# Substitutions in a minibinder against FtsQ

The target is FtsQ, a bacterial cell division protein, here from Gammaproteobacteria incertae sedis. The site lies near the C-terminal end of the sequence, where a strand is flanked by loops and a helix.

Target sequence: MAWVYTLLHDAERFPIERVVVEKGAFVFLNQQQIALVAQPYVGVGFFNLDVSAIQRAIGELAWVDRVSVRRVWPDKLWVQVSEQQPLAQWGKGSLLNRRGEIFTPSRSEMPQGLVRLEGPRGLEKKLAEMYAAVVPPLTTVGLPLKRLELDQRRSWHLEVENGIEFELGRTDPERRLQRFLSVYPSLMAGQDAGVKSVDLRYSNGFAVSWKSPTGAPKSEG

Starting binder, 63 residues: MKKKKYFLEVIFYSGDGPYRFVFFNPDKKDIKKMTKEIIEKLKKEGFSKEEIKEVLKELLKKF

Predicted structure:
């Protein structure tokens, strides 16, 4: 029995002949890139593979979301990989997925057109949740979101694409925003060009600040 | 019977342009809280005590 164990762990008797990367609809990943990451681990042979180490190594690729690695008798390593799907930018150099996990591709691979989220480390899921809550109502009234921030004091801030900045505060930020948006079409739509900011940090209202001098009262005609 | 929706608007002008405060269906119970909130905002924006007093005077006329 002892020499059977020795025979089974002989890498020359049980080599890995192929690293098979399952086909996927990759935009940033490619099968050769993934196979090259696995290559250093396969020289030990079929019975000596450290599948967990291979999974971790592949998972370090920035665009890898999930990885599954298994050995397939007699001589194959089967690799299945899913590509990251970005929800938003995180800060200036990273991305956030729908699960609130940060990944950082190279600068040349950064997608365009994503909303930027900013906040304290460890609160990524909280920002993803607020993002999901505010985007639909903002989009519906024609104020598409550009940036959402949670500051160190847990006060919410956001900016929409036309440049208006919103102070949501700490208390009931979603309710306060929804209340403003319910009246935005009748009170403010079409007057955005001069608006600098909207302060929602009122228990029963909001304040609008105009840009000077474009926010000045009407001129005499 | 549907509750009537209305807004109290307080608009004032300074060198930096207009500031507009909008409150939803305020009543007399809200006045103290609204006053505090307006004062805090105007102080943050650098308004003088005299300017703040004038804004509050206009607010109180509406109640």
């Amino acid at each position: 029995m002892a020499w059977v164990y020795t025979l089974l762990h002989d890498a020359e008797r049980f080599p890995i002949e192929r690293v098979v990367v399952e086909k996927g609809a990759f935009v940033f990943l490619n099968q050769q890139q993934i196979a090259l990451v696995a290559q250093p681990y396969v020289g030990v042979g079929f019975f000596n593979l450290d599948v967990s180490a291979i999974q971790r190594a592949i998972g370090e690729l920035a665009w890898v979301d999930r990885v599954s690695v298994r050995r397939v008798w007699p001589d194959k390593l089967w690799v299945q990989v899913s590509e990251q799907q970005p929800l938003a930018q995180w800060g200036k150099g990273s991305l956030l997925n729908r699960r609130g996990e940060i990944f950082t591709p190279s600068r040349s691979e950064m997608p365009q057109g994503l909303v930027r989220l900013e906040g304290p480390r460890g609160l990524e899921k909280k920002l993803a949740e607020m993002y999901a809550a505010v985007v639909p109502p903002l989009t519906t009234v024609g104020l598409p979101l550009k940036r959402l921030e949670l500051d160190q004091r847990r006060s919410w801030h956001l900016e929409v694409e036309n440049g208006i900045e919103f102070e949501l505060g700490r208390t009931d930020p979603e309710r306060r925003l929804q209340r403003f948006l319910s009246v935005y079409p009748s009170l403010m739509a079409g007057q955005d060009a001069g608006v600098k900011s909207v302060d929602l940090r009122y228990s029963n209202g909001f304040a609008v600040s105009w840009k000077s001098p474009t926010g000045a009262p009407k001129s005499e005609g | 019977m549907k509750k009537k929706k209305y807004f109290l608007e307080v608009i004032f002008y300074s060198g930096d342009g207009p500031y507009r405060f909008v409150f939803f269906n305020p009543d007399k119970k809200d006045i103290k809280k609204m006053t505090k909130e307006i004062i805090e905002k105007l102080k943050k924006e650098g308004f003088s005590k005299e300017e703040i007093k004038e804004v509050l005077k206009e607010l109180l006329k509406k109640f």

Nothing was tested at the bench: all structures and binding effects are model predictions.

The binder's second strand pairs with target residues N204 to V208, while its first helix faces the Y202 loop. Below, residues numbered up to 63 are the binder's, and higher numbers are the target's.

## Y to F at position 13, G to Q at 15, F to Y at 24, E to K at 37

This variant is predicted to impair binding and has no reliable pose. F24 sits against target R179, V183 and F206, where a hydroxyl may fit poorly. Reversing the charge of E37 could also disrupt its hydrogen bonds to S203, but the effects cannot be separated.

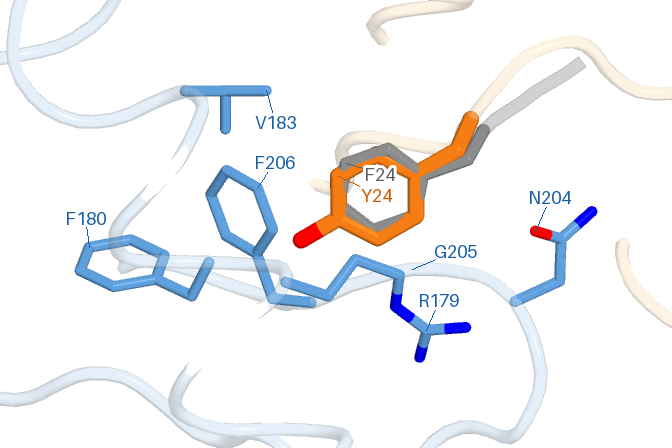
F to Y at position 24 near target R179, V183 and F206, with the old side chain gray, the new orange and the target blue. These views use one predicted model apiece and draw its polar contacts as dashes; a bond that most other predictions lack is treated as absent in the text.

## V to I at position 22

Isoleucine is predicted to impair binding, and its placement is uncertain. V22 touches target F206 and pairs with its backbone. Since only a methylene is added, space may be tight here.

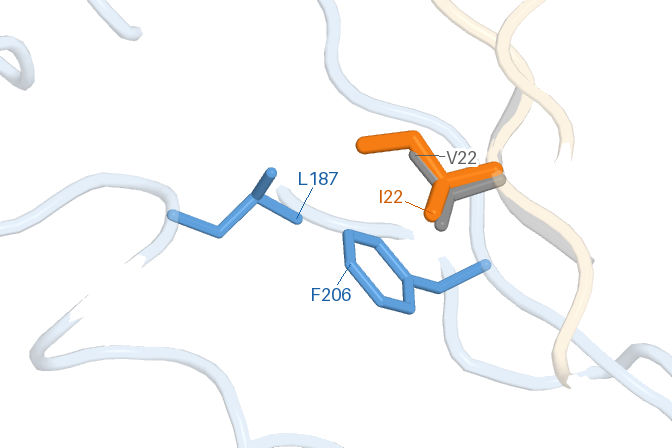
V to I at position 22, with target L187 and F206.

## F to M at position 21, F to K at 23, F to L at 24, K to R at 41

Together these are predicted to impair binding severely, leaving no trustworthy pose. The second strand loses the rings that meet target Y202 (F21 and F23) and V183 (F24). That seems a likelier cause than swapping K41, the salt-bridge partner of D199, for another positive residue.

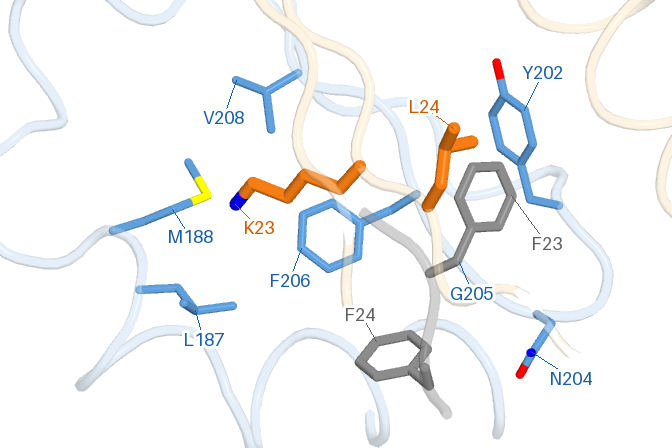
F to L at position 24 and F to K at 23, overlaid on the earlier pose near target Y202 and F206.

## Y to V at position 13, V to L at 22, I to S at 38

The combination is predicted to impair binding, and the model cannot place it firmly. Y13 and I38 only graze the target, although serine could destabilize the first helix. Leucine again enlarges position 22, consistent with crowding beside F206.

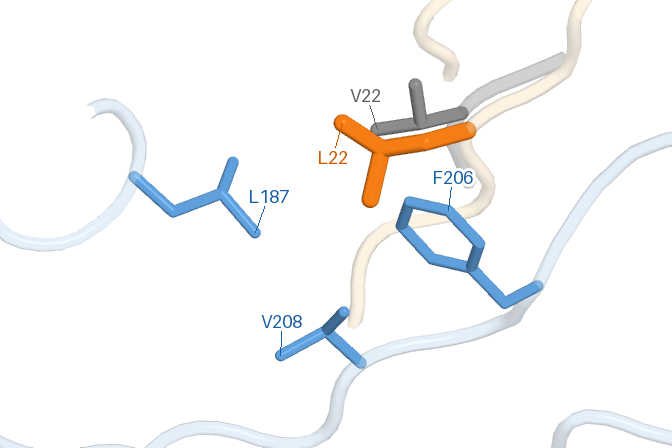
V to L at position 22, with target L187, F206 and V208.

## R to Y at position 20, F to L at 24, K to E at 41

This set is predicted to impair binding sharply, with no dependable pose. It replaces R20, which lies against target W210, removes the F24 ring, and puts an acid where K41 paired with acidic D199. Any of these could contribute.

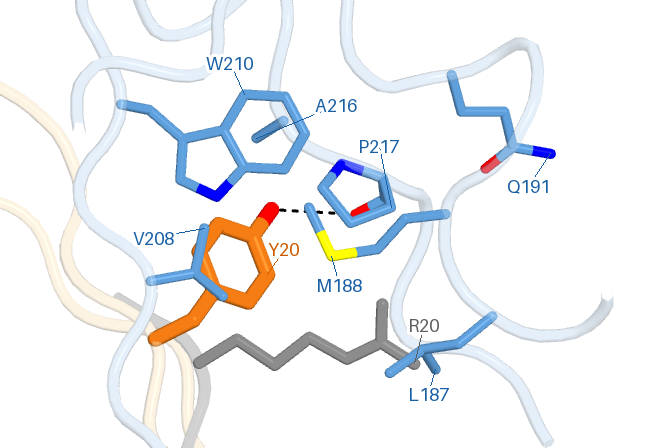
R to Y at position 20, near target V208 and W210.

## R to F at position 20

On its own, phenylalanine is predicted to impair binding, and the pose is unresolved. Arginine's flexible chain lies along target W210, where a rigid ring may be harder to accommodate.

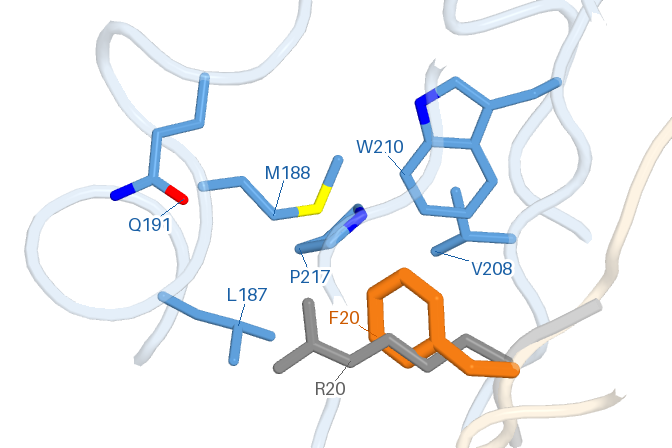
R to F at position 20, near target L187, V208 and W210.

## R to P at position 20

Proline, too, is predicted to impair binding, with no clear pose. R20 pairs with the backbone of target V208. Proline lacks an amide hydrogen and distorts strands, so it probably disrupts that pairing.

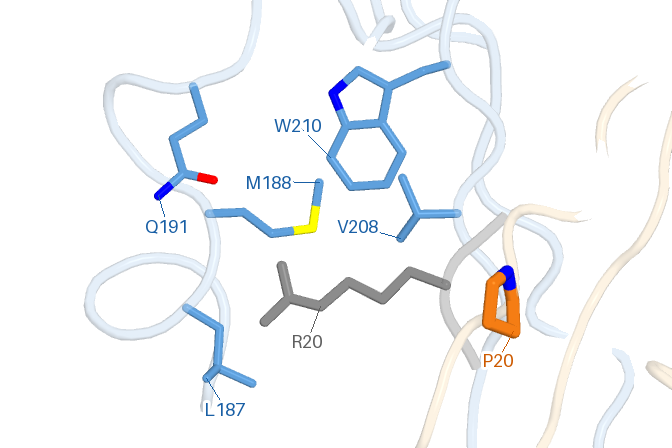
R to P at position 20, overlaid on the earlier pose beside target V208 and W210.

## D to G at position 16, P to T at 18, R to L at 20

This variant is predicted to improve binding and becomes the working design. T18 retains proline's contacts with target W210 and A216 and adds backbone hydrogen bonding to W210, extending the strand pairing. L20 keeps the V208 pairing and offers W210 a nonpolar, nonaromatic chain. G16 gives up a marginal loop contact.

Elsewhere, N25 replaces one of F24's bonds to N204, D27 bonds to S203, and D30 displaces E37 at Y202. The longer pairing plausibly helps, though no substitution is isolated.

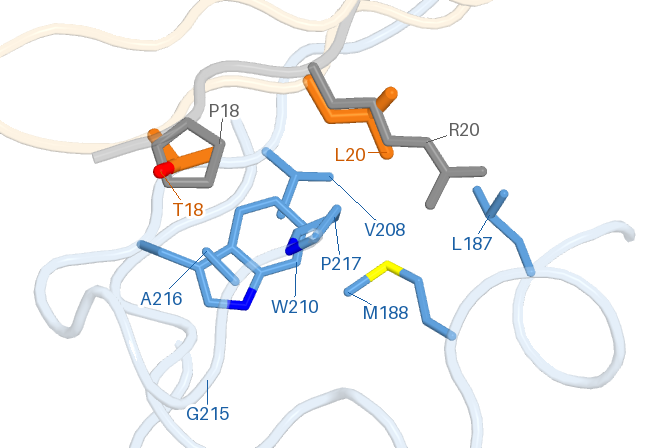
R to L at position 20 and P to T at 18, near target V208, W210 and A216.

## K to H at position 2

Histidine is predicted to improve binding and is carried forward. Neither residue at this N-terminal loop position holds a steady target contact, so the contacts offer no explanation.

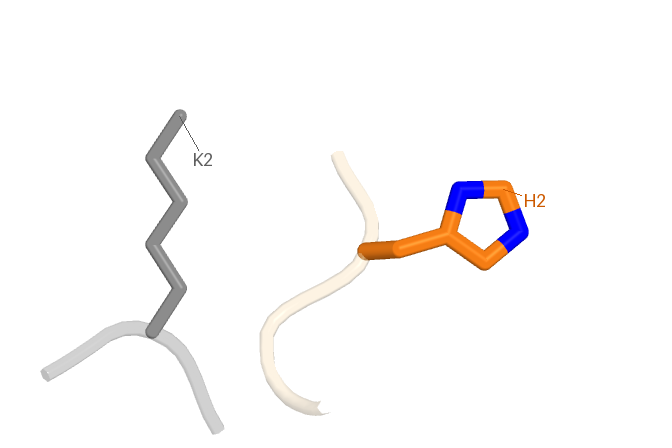
K to H at position 2, with the old binder overlaid on the new pose and no target residue close enough to draw.

## Y to R at position 13, K to D at 32, M to F at 34

These substitutions are predicted to impair binding greatly. R13 gains a hydrogen bond to the backbone of target P217, while D32 stays off the interface. F34 presses against Y202 and G205, whereas methionine only brushed Y202. The pose shifts, and F21, F23 and D30 lose Y202, suggesting that the new ring displaces them.

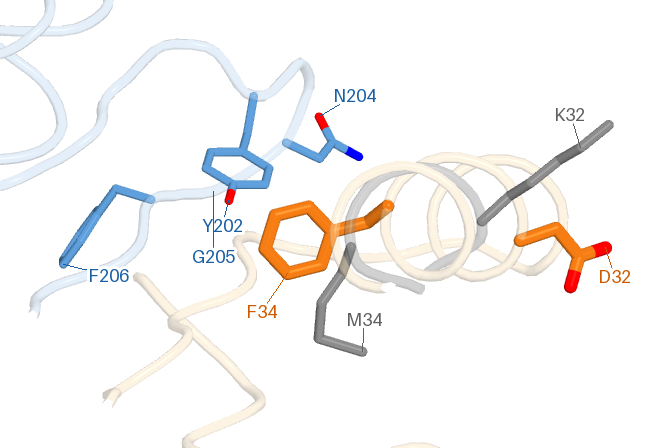
M to F at position 34 and K to D at 32, with the old binder overlaid on the new pose near target Y202 and G205.

## Y to T at position 13, F to L at 21, D to L at 27, K to W at 33

The variant is predicted to impair binding heavily, and no credible pose emerges. Position 13 has no steady contact to lose. However, leucine removes the F21 ring beside target Y202 and cannot reproduce D27's hydrogen bond to S203. Tryptophan cannot form the salt bridge that K33 now makes with D199.

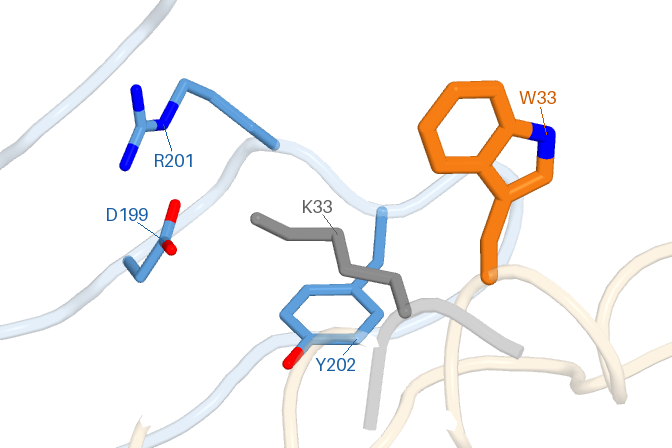
K to W at position 33, overlaid on the earlier pose near target D199, R201 and Y202.

## F to W at position 21, D to E at 27, E to Q at 58

This trio is predicted to impair binding. W21 keeps target Y202 and A207 and adds a hydrogen bond to Y202, but E27 loses S203. Q58, on the second helix, makes no steady contact. As the pose shifts, N25 and D30 release the Y202 loop, perhaps outweighing new contacts from E37 and K41.

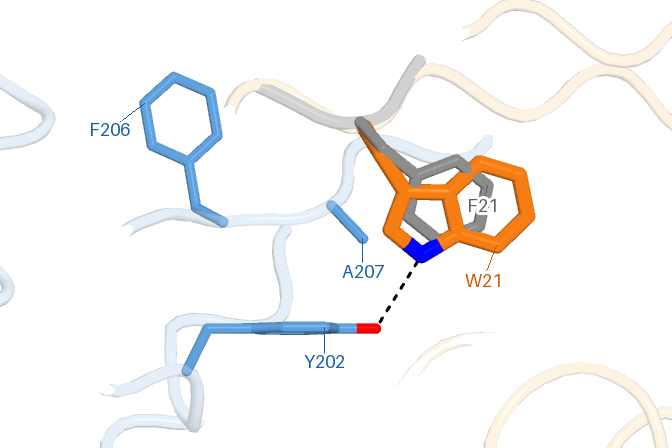
F to W at position 21, with target Y202, F206 and A207.

## F to V at position 7, Y to I at 13, Y to Q at 19, K to Q at 33

These are predicted to impair binding by a wide margin, despite a new hydrogen bond from Q19 to target S209. Q33 keeps Y202 but loses the D199 salt bridge, V7 loses a light touch on L187, and I13 stays clear. Removing three aromatic residues might also weaken the binder's own sheet.

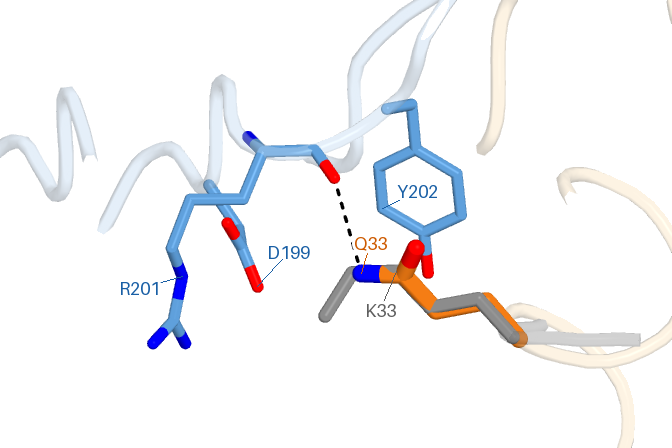
K to Q at position 33, with target D199, R201 and Y202.

## K to N at position 3, Y to R at 13, K to H at 41, K to R at 44

This combination is predicted to improve binding and becomes the working design. None of the replaced residues holds a steady contact, and neither does N3. R13 bonds to the backbone of target P217, H41 meets D199 and hydrogen-bonds to Y202, and R44 forms a salt bridge with D199, despite sitting near positive R201.

The pose shifts, restoring F24's fuller contact with N204 and E37's with Y202, at the expense of N25 and D30. R13 made the same bond in a much poorer variant, so the helix substitutions may matter more.

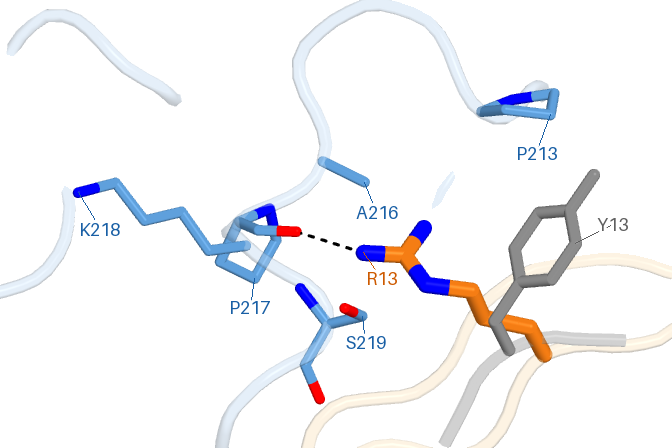
Y to R at position 13, near target A216, P217 and K218.

## F to L at position 7, Y to I at 19, K to I at 33

This variant is predicted to impair binding substantially. L7 loses target V183, and I19 only skims the strand where tyrosine rested on S209. I33 gains Y202 and D30 returns to that loop, but the shifted pose costs F24 its V183 contact and part of its hold on N204. These losses probably outweigh the gains.

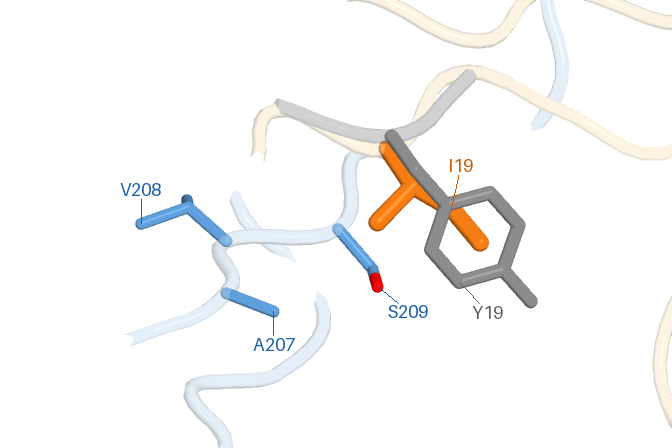
Y to I at position 19, with target A207, V208 and S209.

## The resulting design

The best design carries the substitutions at positions 16, 18 and 20, H2, and those at 3, 13, 41 and 44. Its modelled interface is confident, and it is predicted to bind far better than the start.

Final sequence: MHNKKYFLEVIFRSGGGTYLFVFFNPDKKDIKKMTKEIIEHLKREGFSKEEIKEVLKELLKKF

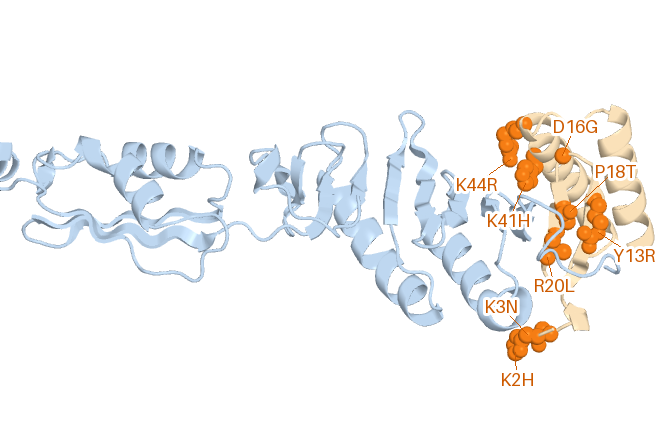
The final complex, with the target pale blue, the binder pale orange and side chains that differ from the start as orange spheres.

## What FtsQ wants from a binder

The predictions favor a strand whose positions 18, 20, 22 and 24 pair with target W210, V208, F206 and N204. Threonine suits 18, leucine 20, and compact valine 22. They also favor aromatic side chains: F21 and F23 at Y202, F7 and F24 at V183, and Y19 at S209. Polar residues complete the interface, with E37 at S203, H41 and R44 around D199, and R13 at P217.

The predictions argue against proline or aromatic rings at 20 and larger side chains at 22. Bulk at 34 and loss of the aromatic contacts also look unfavorable, though that evidence comes from combined substitutions.